A loop leucine, wedged in sequence between an aspartate and another leucine, marks this site on the PpiC domain of the Bacillus anthracis foldase PrsA 2. All structures and outcomes here are predictions, not measurements.

Target: KPEIKASHILVSDENEAKEIKKKLDTGASFEELAKQESQDLLSKEKGGDLGYFHSGAMTPEFETAAYKLKIGQISDPVQSPNGYHIIKLTG

Starting minibinder, 64 residues: SARARLKIKNKFNILFDDAMRLFELYESGEFDEKALELLEKVVEKTEETQKEFVEQAKKEKKEQ

The two are predicted to dock like this:
Amino acid sequence: KPEIKASHILVSDENEAKEIKKKLDTGASFEELAKQESQDLLSKEKGGDLGYFHSGAMTPEFETAAYKLKIGQISDPVQSPNGYHIIKLTG
Amino acid sequence: SARARLKIKNKFNILFDDAMRLFELYESGEFDEKALELLEKVVEKTEETQKEFVEQAKKEKKEQ
């Protein structure tokens, strides 16, 4: 599979993830919500940016969801062993 | 509750992954002042999560 570029907002609770998705669907900035809400400290300050990655670099659950997105699209909450991701495909 | 336990488990997993990624930077010689600040924040959040776990465990023990 080709490398893709994605961002995420990672939270520990499903309801928190659902609330974040609602805010995004009503026009909130993905990058600002990542800075405010994401529990992934390393990407939070970069607006959730994970950079480019190849197949195998992320959990299967994250990867499956990310590869289904179109550029600019934001996923529904995706459960993984690390909690709940809201994923935006950026490249 | 099962939701509360999963939330705490997820917090630990997130923090552990952050710590491991920071340790990889340390091993590779790419550990700068920003990485140190992030590691200190990981320590702080881990302590908070440990307190949450203790409180949840006490609550569930009383409910038994």
């Amino acid at each position: 599979k080709p490398e893709i570029k994605a961002s995420h907002i990672l939270v520990s609770d499903e309801n928190e993830a659902k609330e974040i998705k609602k805010k995004l669907d009503t026009g909130a900035s993905f990058e600002e919500l990542a800075k405010q809400e994401s529990q992934d400290l390393l990407s939070k300050e970069k607006g959730g940016d994970l950079g480019y990655f190849h197949s195998g670099a992320m959990t299967p659950e994250f990867e499956t969801a990310a590869y289904k997105l179109k550029i600019g699209q934001i996923s529904d909450p995706v459960q993984s062993p690390n909690g709940y991701h809201i994923i935006k495909l950026t490249g | 509750s099962a939701r509360a336990r999963l939330k705490i488990k997820n917090k630990f997993n997130i923090l552990f992954d952050d710590a491991m990624r920071l340790f990889e930077l340390y091993e590779s010689g790419e550990f700068d002042e920003k990485a140190l600040e992030l590691l200190e924040k990981v320590v702080e959040k881990t302590e908070e999560t440990q307190k949450e776990f203790v409180e949840q465990a006490k609550k569930e023990k009383k409910e038994q």

That leucine is target L41, flanked by D40 and L42. The binder's first helix runs from target S12, D13 and E16 past N82 to this loop, while its second helix reaches target E45. Each variant is built on the template, the best design so far, and compared with it.

Binder mutations K7->Q/N13->V/V42->G replace a lysine paired with target E16, an asparagine hydrogen-bonded to the target's P81 backbone, and a valine grazing target L41. By the model, this variant is far less likely to bind. No reliable pose emerges; lost polar contacts and a helix-loosening glycine could each contribute.

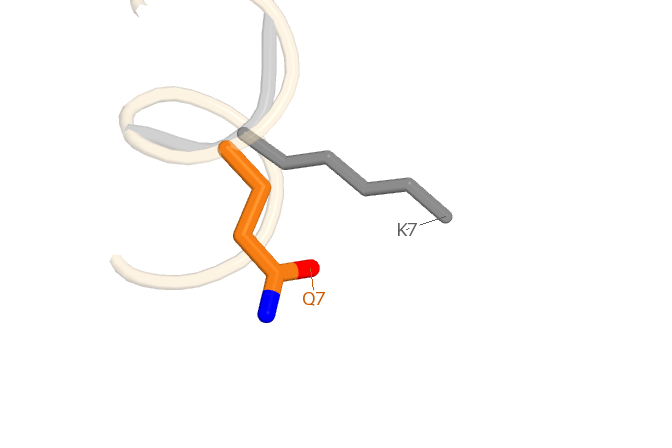
K7->Q, with the old binder overlaid on the new pose: old side chain gray, new orange, and target residues, blue elsewhere, too distant to draw. The close-ups each come from a single predicted structure, whose polar contacts are dashed; some don't hold up in repeat predictions, and the text doesn't count them.

D18->S replaces a first-helix aspartate that hydrogen-bonds to the target's L41 backbone, rests on L42 and lies near D40. The variant is more likely to bind, by the model, and becomes the template. Serine only skims that loop, while binder I14 gains contact with target S12. Relieving repulsion from D40 probably outweighs the lost hydrogen bond.

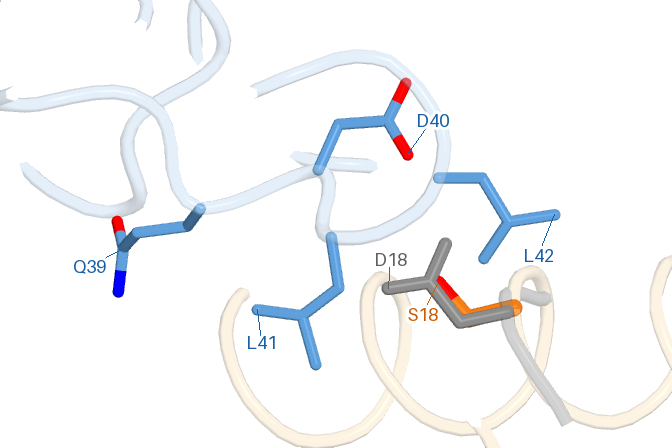
D18->S beside target Q39, D40, L41 and L42.

R3->K/N10->A/S18->Y changes the arginine paired with target D13, the asparagine bonded to the target's S12 backbone, and the loop-skimming serine. The model makes binding less likely. The pose shifts: K3 pairs with target E16, A10 loses the backbone bond, and Y18 hydrogen-bonds to target D40. The new contacts apparently fail to replace the old.

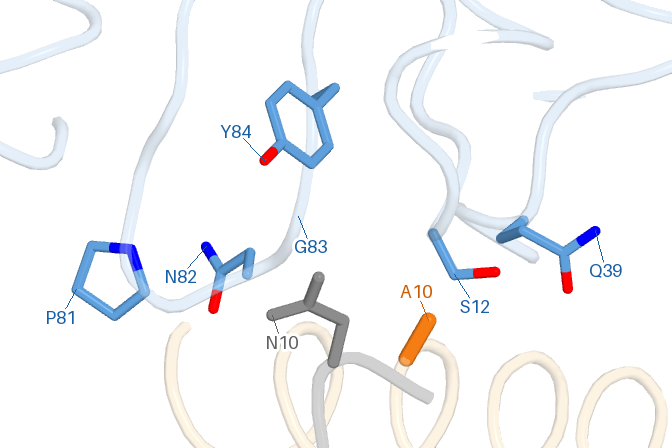
N10->A among target S12, Q39, N82 and G83.

I14->D replaces a first-helix isoleucine nestled against target L10, S12, Q39 and N82. Predicted binding becomes far less likely. The binder has no dependable placement, plausibly because burying a carboxylate in place of hydrocarbon is costly.

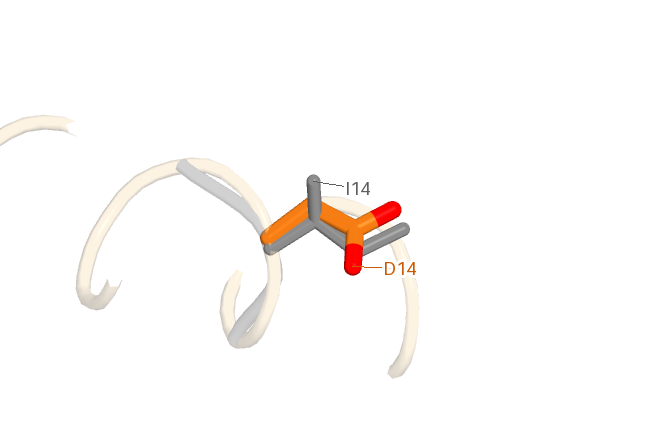
I14->D, with the old binder overlaid on the new pose and no target residue in drawing range.

S18->F puts an aromatic ring where serine brushes target D40, L41 and L42. This variant is far less likely to bind, the model finds. Its pose is uncertain, and the ring may be too bulky so near the loop.

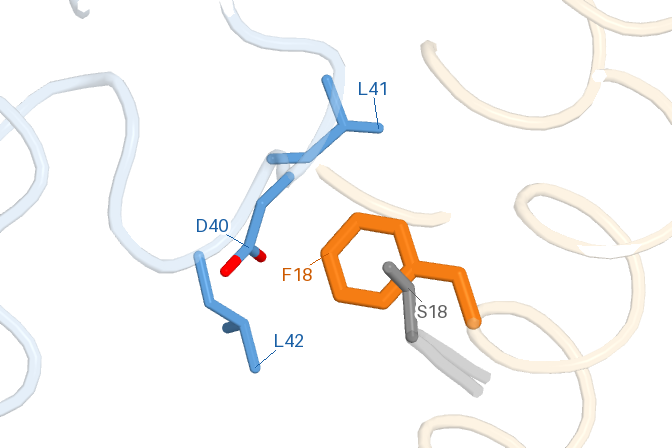
S18->F beside target D40, L41 and L42.

K34->Y exchanges a second-helix lysine that forms a salt bridge with target E45. By the model it is slightly more likely to bind, and it is carried forward. Tyrosine hardly reaches E45, so the contacts do not explain the small gain.

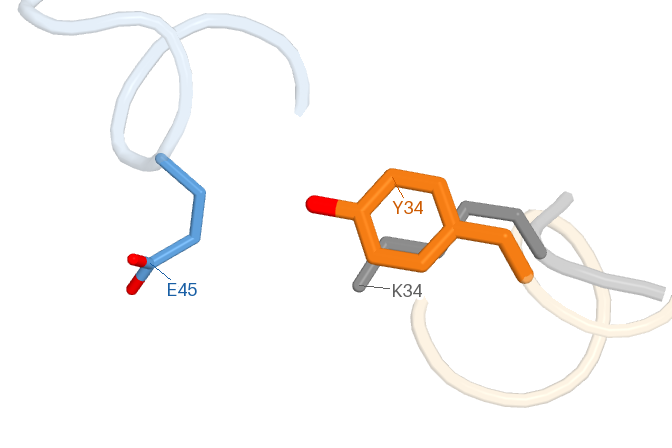
K34->Y with target E45.

L6->K/S18->Q/Y34->E alters residues in light contact with the target: L6 with Q79 and Y84, S18 with the D40 loop, and Y34 with E45. Binding is far less likely in the prediction. Without a trustworthy pose, crowding at position 18 and repulsion from target E45 remain guesses.

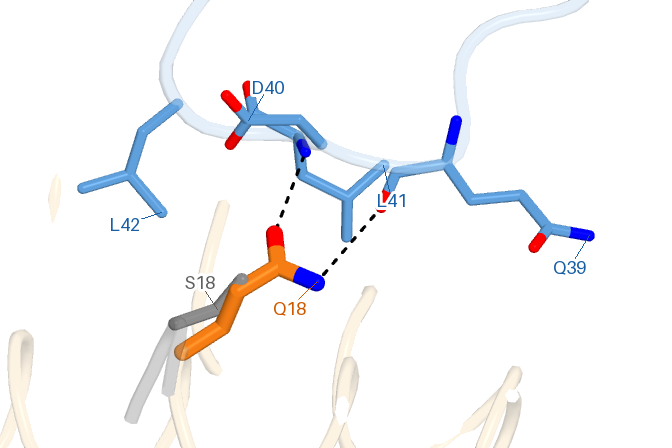
S18->Q with target Q39, D40, L41 and L42.

K45->E reverses a second-helix charge that has no lasting target contact. The model finds it about as likely to bind, and the template stays. Binder E45 and K41 now both lean on target L41, with no evident benefit.

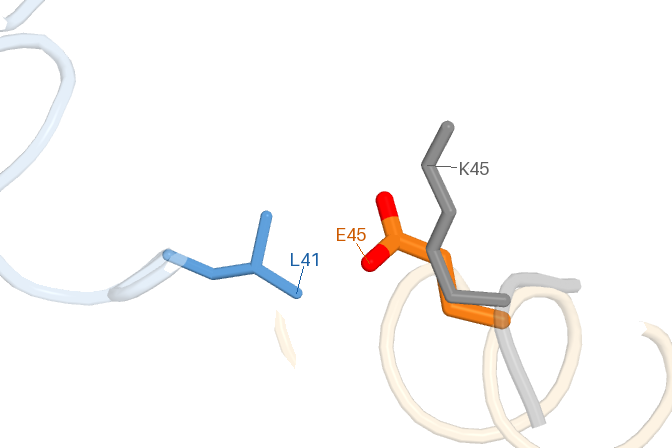
K45->E beside target L41.

Y26->F removes the hydroxyl from a first-helix tyrosine with no steady partner on the target. The result is less likely to bind, by the model. F26 also lacks a partner, and binder I14 loses contact with target S12. The effect may be indirect.

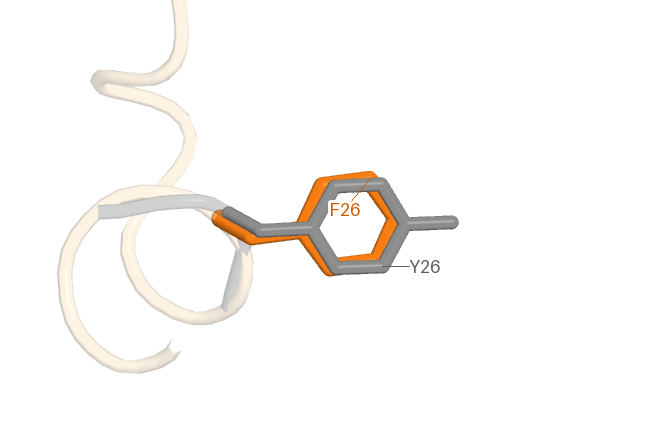
Y26->F, with no target residue near enough to draw.

S18->Q, now alone, lengthens the side chain skimming the target's D40 loop. Modelled binding is less likely. Glutamine hydrogen-bonds to the backbone of target Q39 and L41, but binder K11 leaves target S12. Fitting a longer residue here may disturb the helix's seating elsewhere.

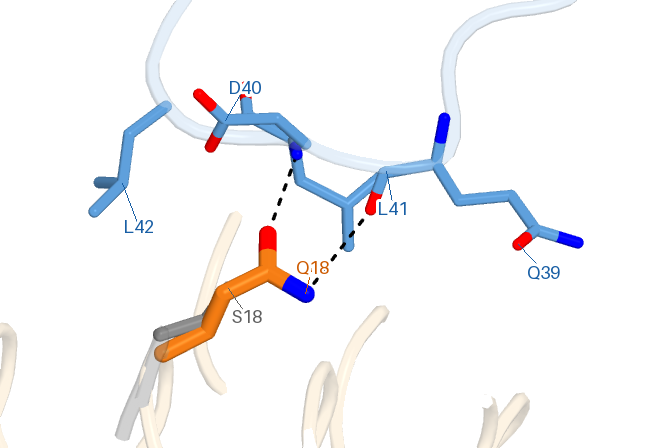
S18->Q against target Q39, D40, L41 and L42.

R3->Y/D17->M/R21->K/K41->L replaces the arginines paired with target D13 and D40, plus residues grazing target N82 and L41. The model judges this variant less likely to bind. Y3 hydrogen-bonds to target D13, M17 makes only glancing contacts, and the new leucine meets target L41. Both arginine salt bridges disappear, a plausible but unisolated cause.

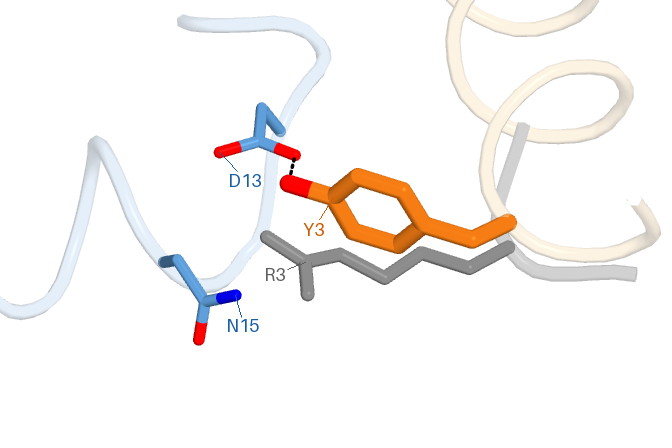
R3->Y with target D13 and N15.

R3->E/Y34->K/A35->S reverses the charge facing target D13, restores lysine where tyrosine grazes target E45, and changes an alanine outside the interface. Binding is predicted to be less likely. E3 holds no contact, K34 only brushes target E45, and binder K7 and K11 slip off target S12. Repulsion from D13 may loosen this end.

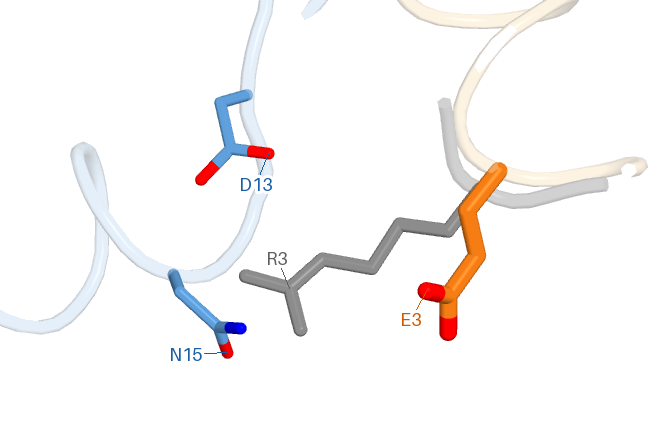
R3->E with target D13 and N15.

L6->E/M20->Q/L25->K makes three hydrophobic first-helix residues polar; only L6 touches the target, lightly, at Q79 and Y84. This variant is more likely to bind, by the model, and takes over as template. E6 hydrogen-bonds to both, a carboxylate suiting their amide and hydroxyl donors. That may explain the gain, though Q20 and K25 could help from outside the interface.

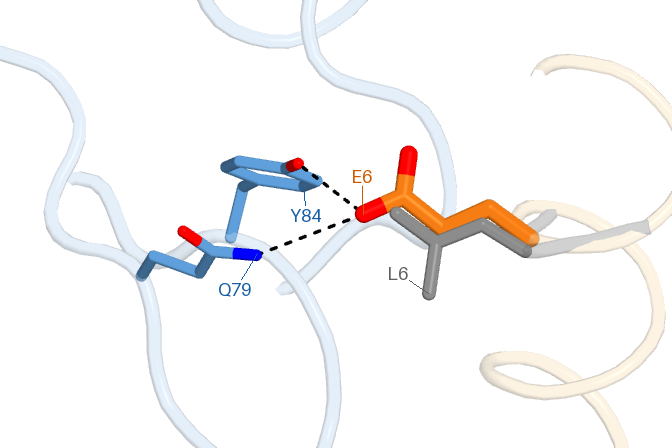
L6->E with target Q79 and Y84.

E6->W/I14->D/L22->I/Y34->S changes that glutamate, the isoleucine against target L10, a leucine on target L42, and the tyrosine near target E45. The model makes it far less likely to bind. No credible pose remains, as with I14->D alone, which may be cause enough.

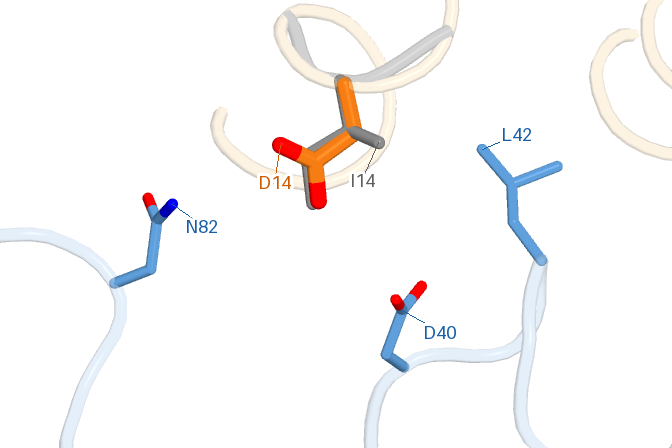
I14->D near target D40, L42 and N82, with the old binder overlaid on the new pose.

R3->K/E6->N/I14->M swaps the partners of target D13, of Q79 and Y84, and of the L10 patch. By the model, binding is far less likely. K3 loses the salt bridge and N6 the hydrogen bonds, while M14 keeps target L10 and Q39 but not S12 or N82. These losses probably add up.

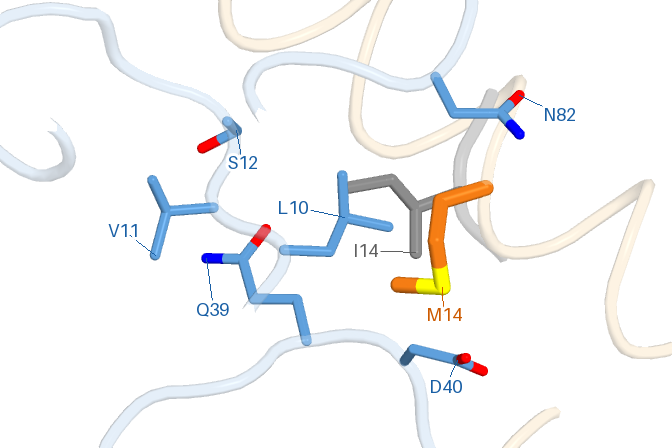
I14->M among target L10, S12, Q39 and N82.

I14->Q/K41->L/K45->W replaces the same isoleucine and two second-helix lysines, one resting on target L41 and one grazing it. This variant is far less likely to bind in the model. It cannot be placed with confidence; a polar amide at position 14 is a suspect, though not tested alone.

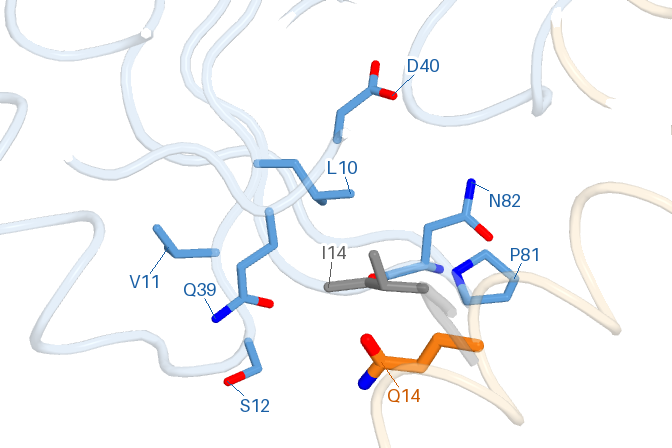
I14->Q among target L10, S12, Q39 and N82.

Y26->F/A35->D/K45->E/K58->E alters residues without steady target contact, apart from K45's light touch on target L41. The variant is more likely to bind, by the model, and becomes the template. Binder E45 settles against L41, and the others stay clear. Earlier, Y26->F alone hurt and K45->E alone was neutral, so the gain may come from the other mutations, the combination or the changed template. The contacts do not settle it.

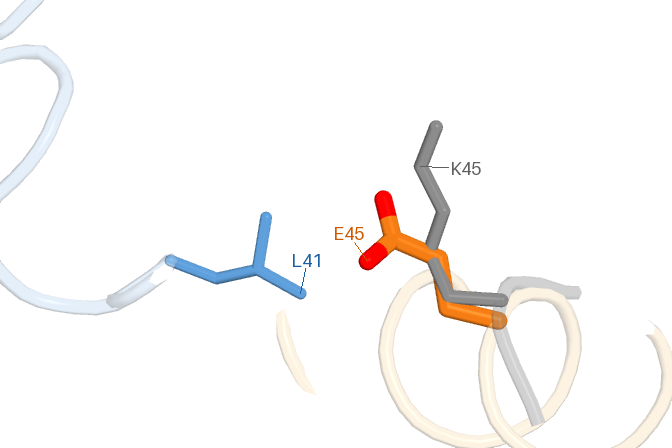
K45->E with target L41.

This last variant is the best overall, predicted to be far more likely to bind than the start, with a moderately confident interface. It carries L6->E/D18->S/M20->Q/L25->K/Y26->F/K34->Y/A35->D/K45->E/K58->E.

Final design: SARAREKIKNKFNILFDSAQRLFEKFESGEFDEYDLELLEKVVEETEETQKEFVEQAEKEKKEQ

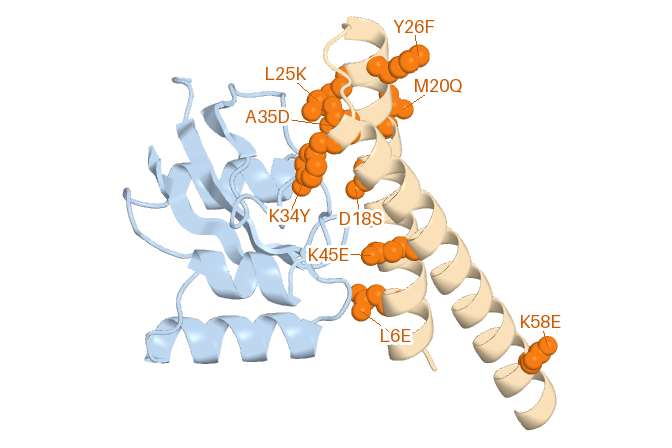
The final complex, with the target pale blue, the binder pale orange, and side chains that differ from the start as orange spheres.

The predictions favor a first helix centered on isoleucine at 14, against target L10, S12, Q39 and N82. Around it they favor arginine at 3 for target D13, glutamate at 6 for Q79 and Y84, lysine at 7 for E16, asparagines at 10 and 13 for the S12 and P81 backbones, and arginine at 21 for D40, although these were only changed in combinations. Binder L22 and L38 cover target L42, while the long side chains of binder K41 and E45 cover target L41. Position 18 does best small and uncharged. The predictions argue against acidic or bulky residues there, polar residues at 14, and giving up the arginine salt bridges.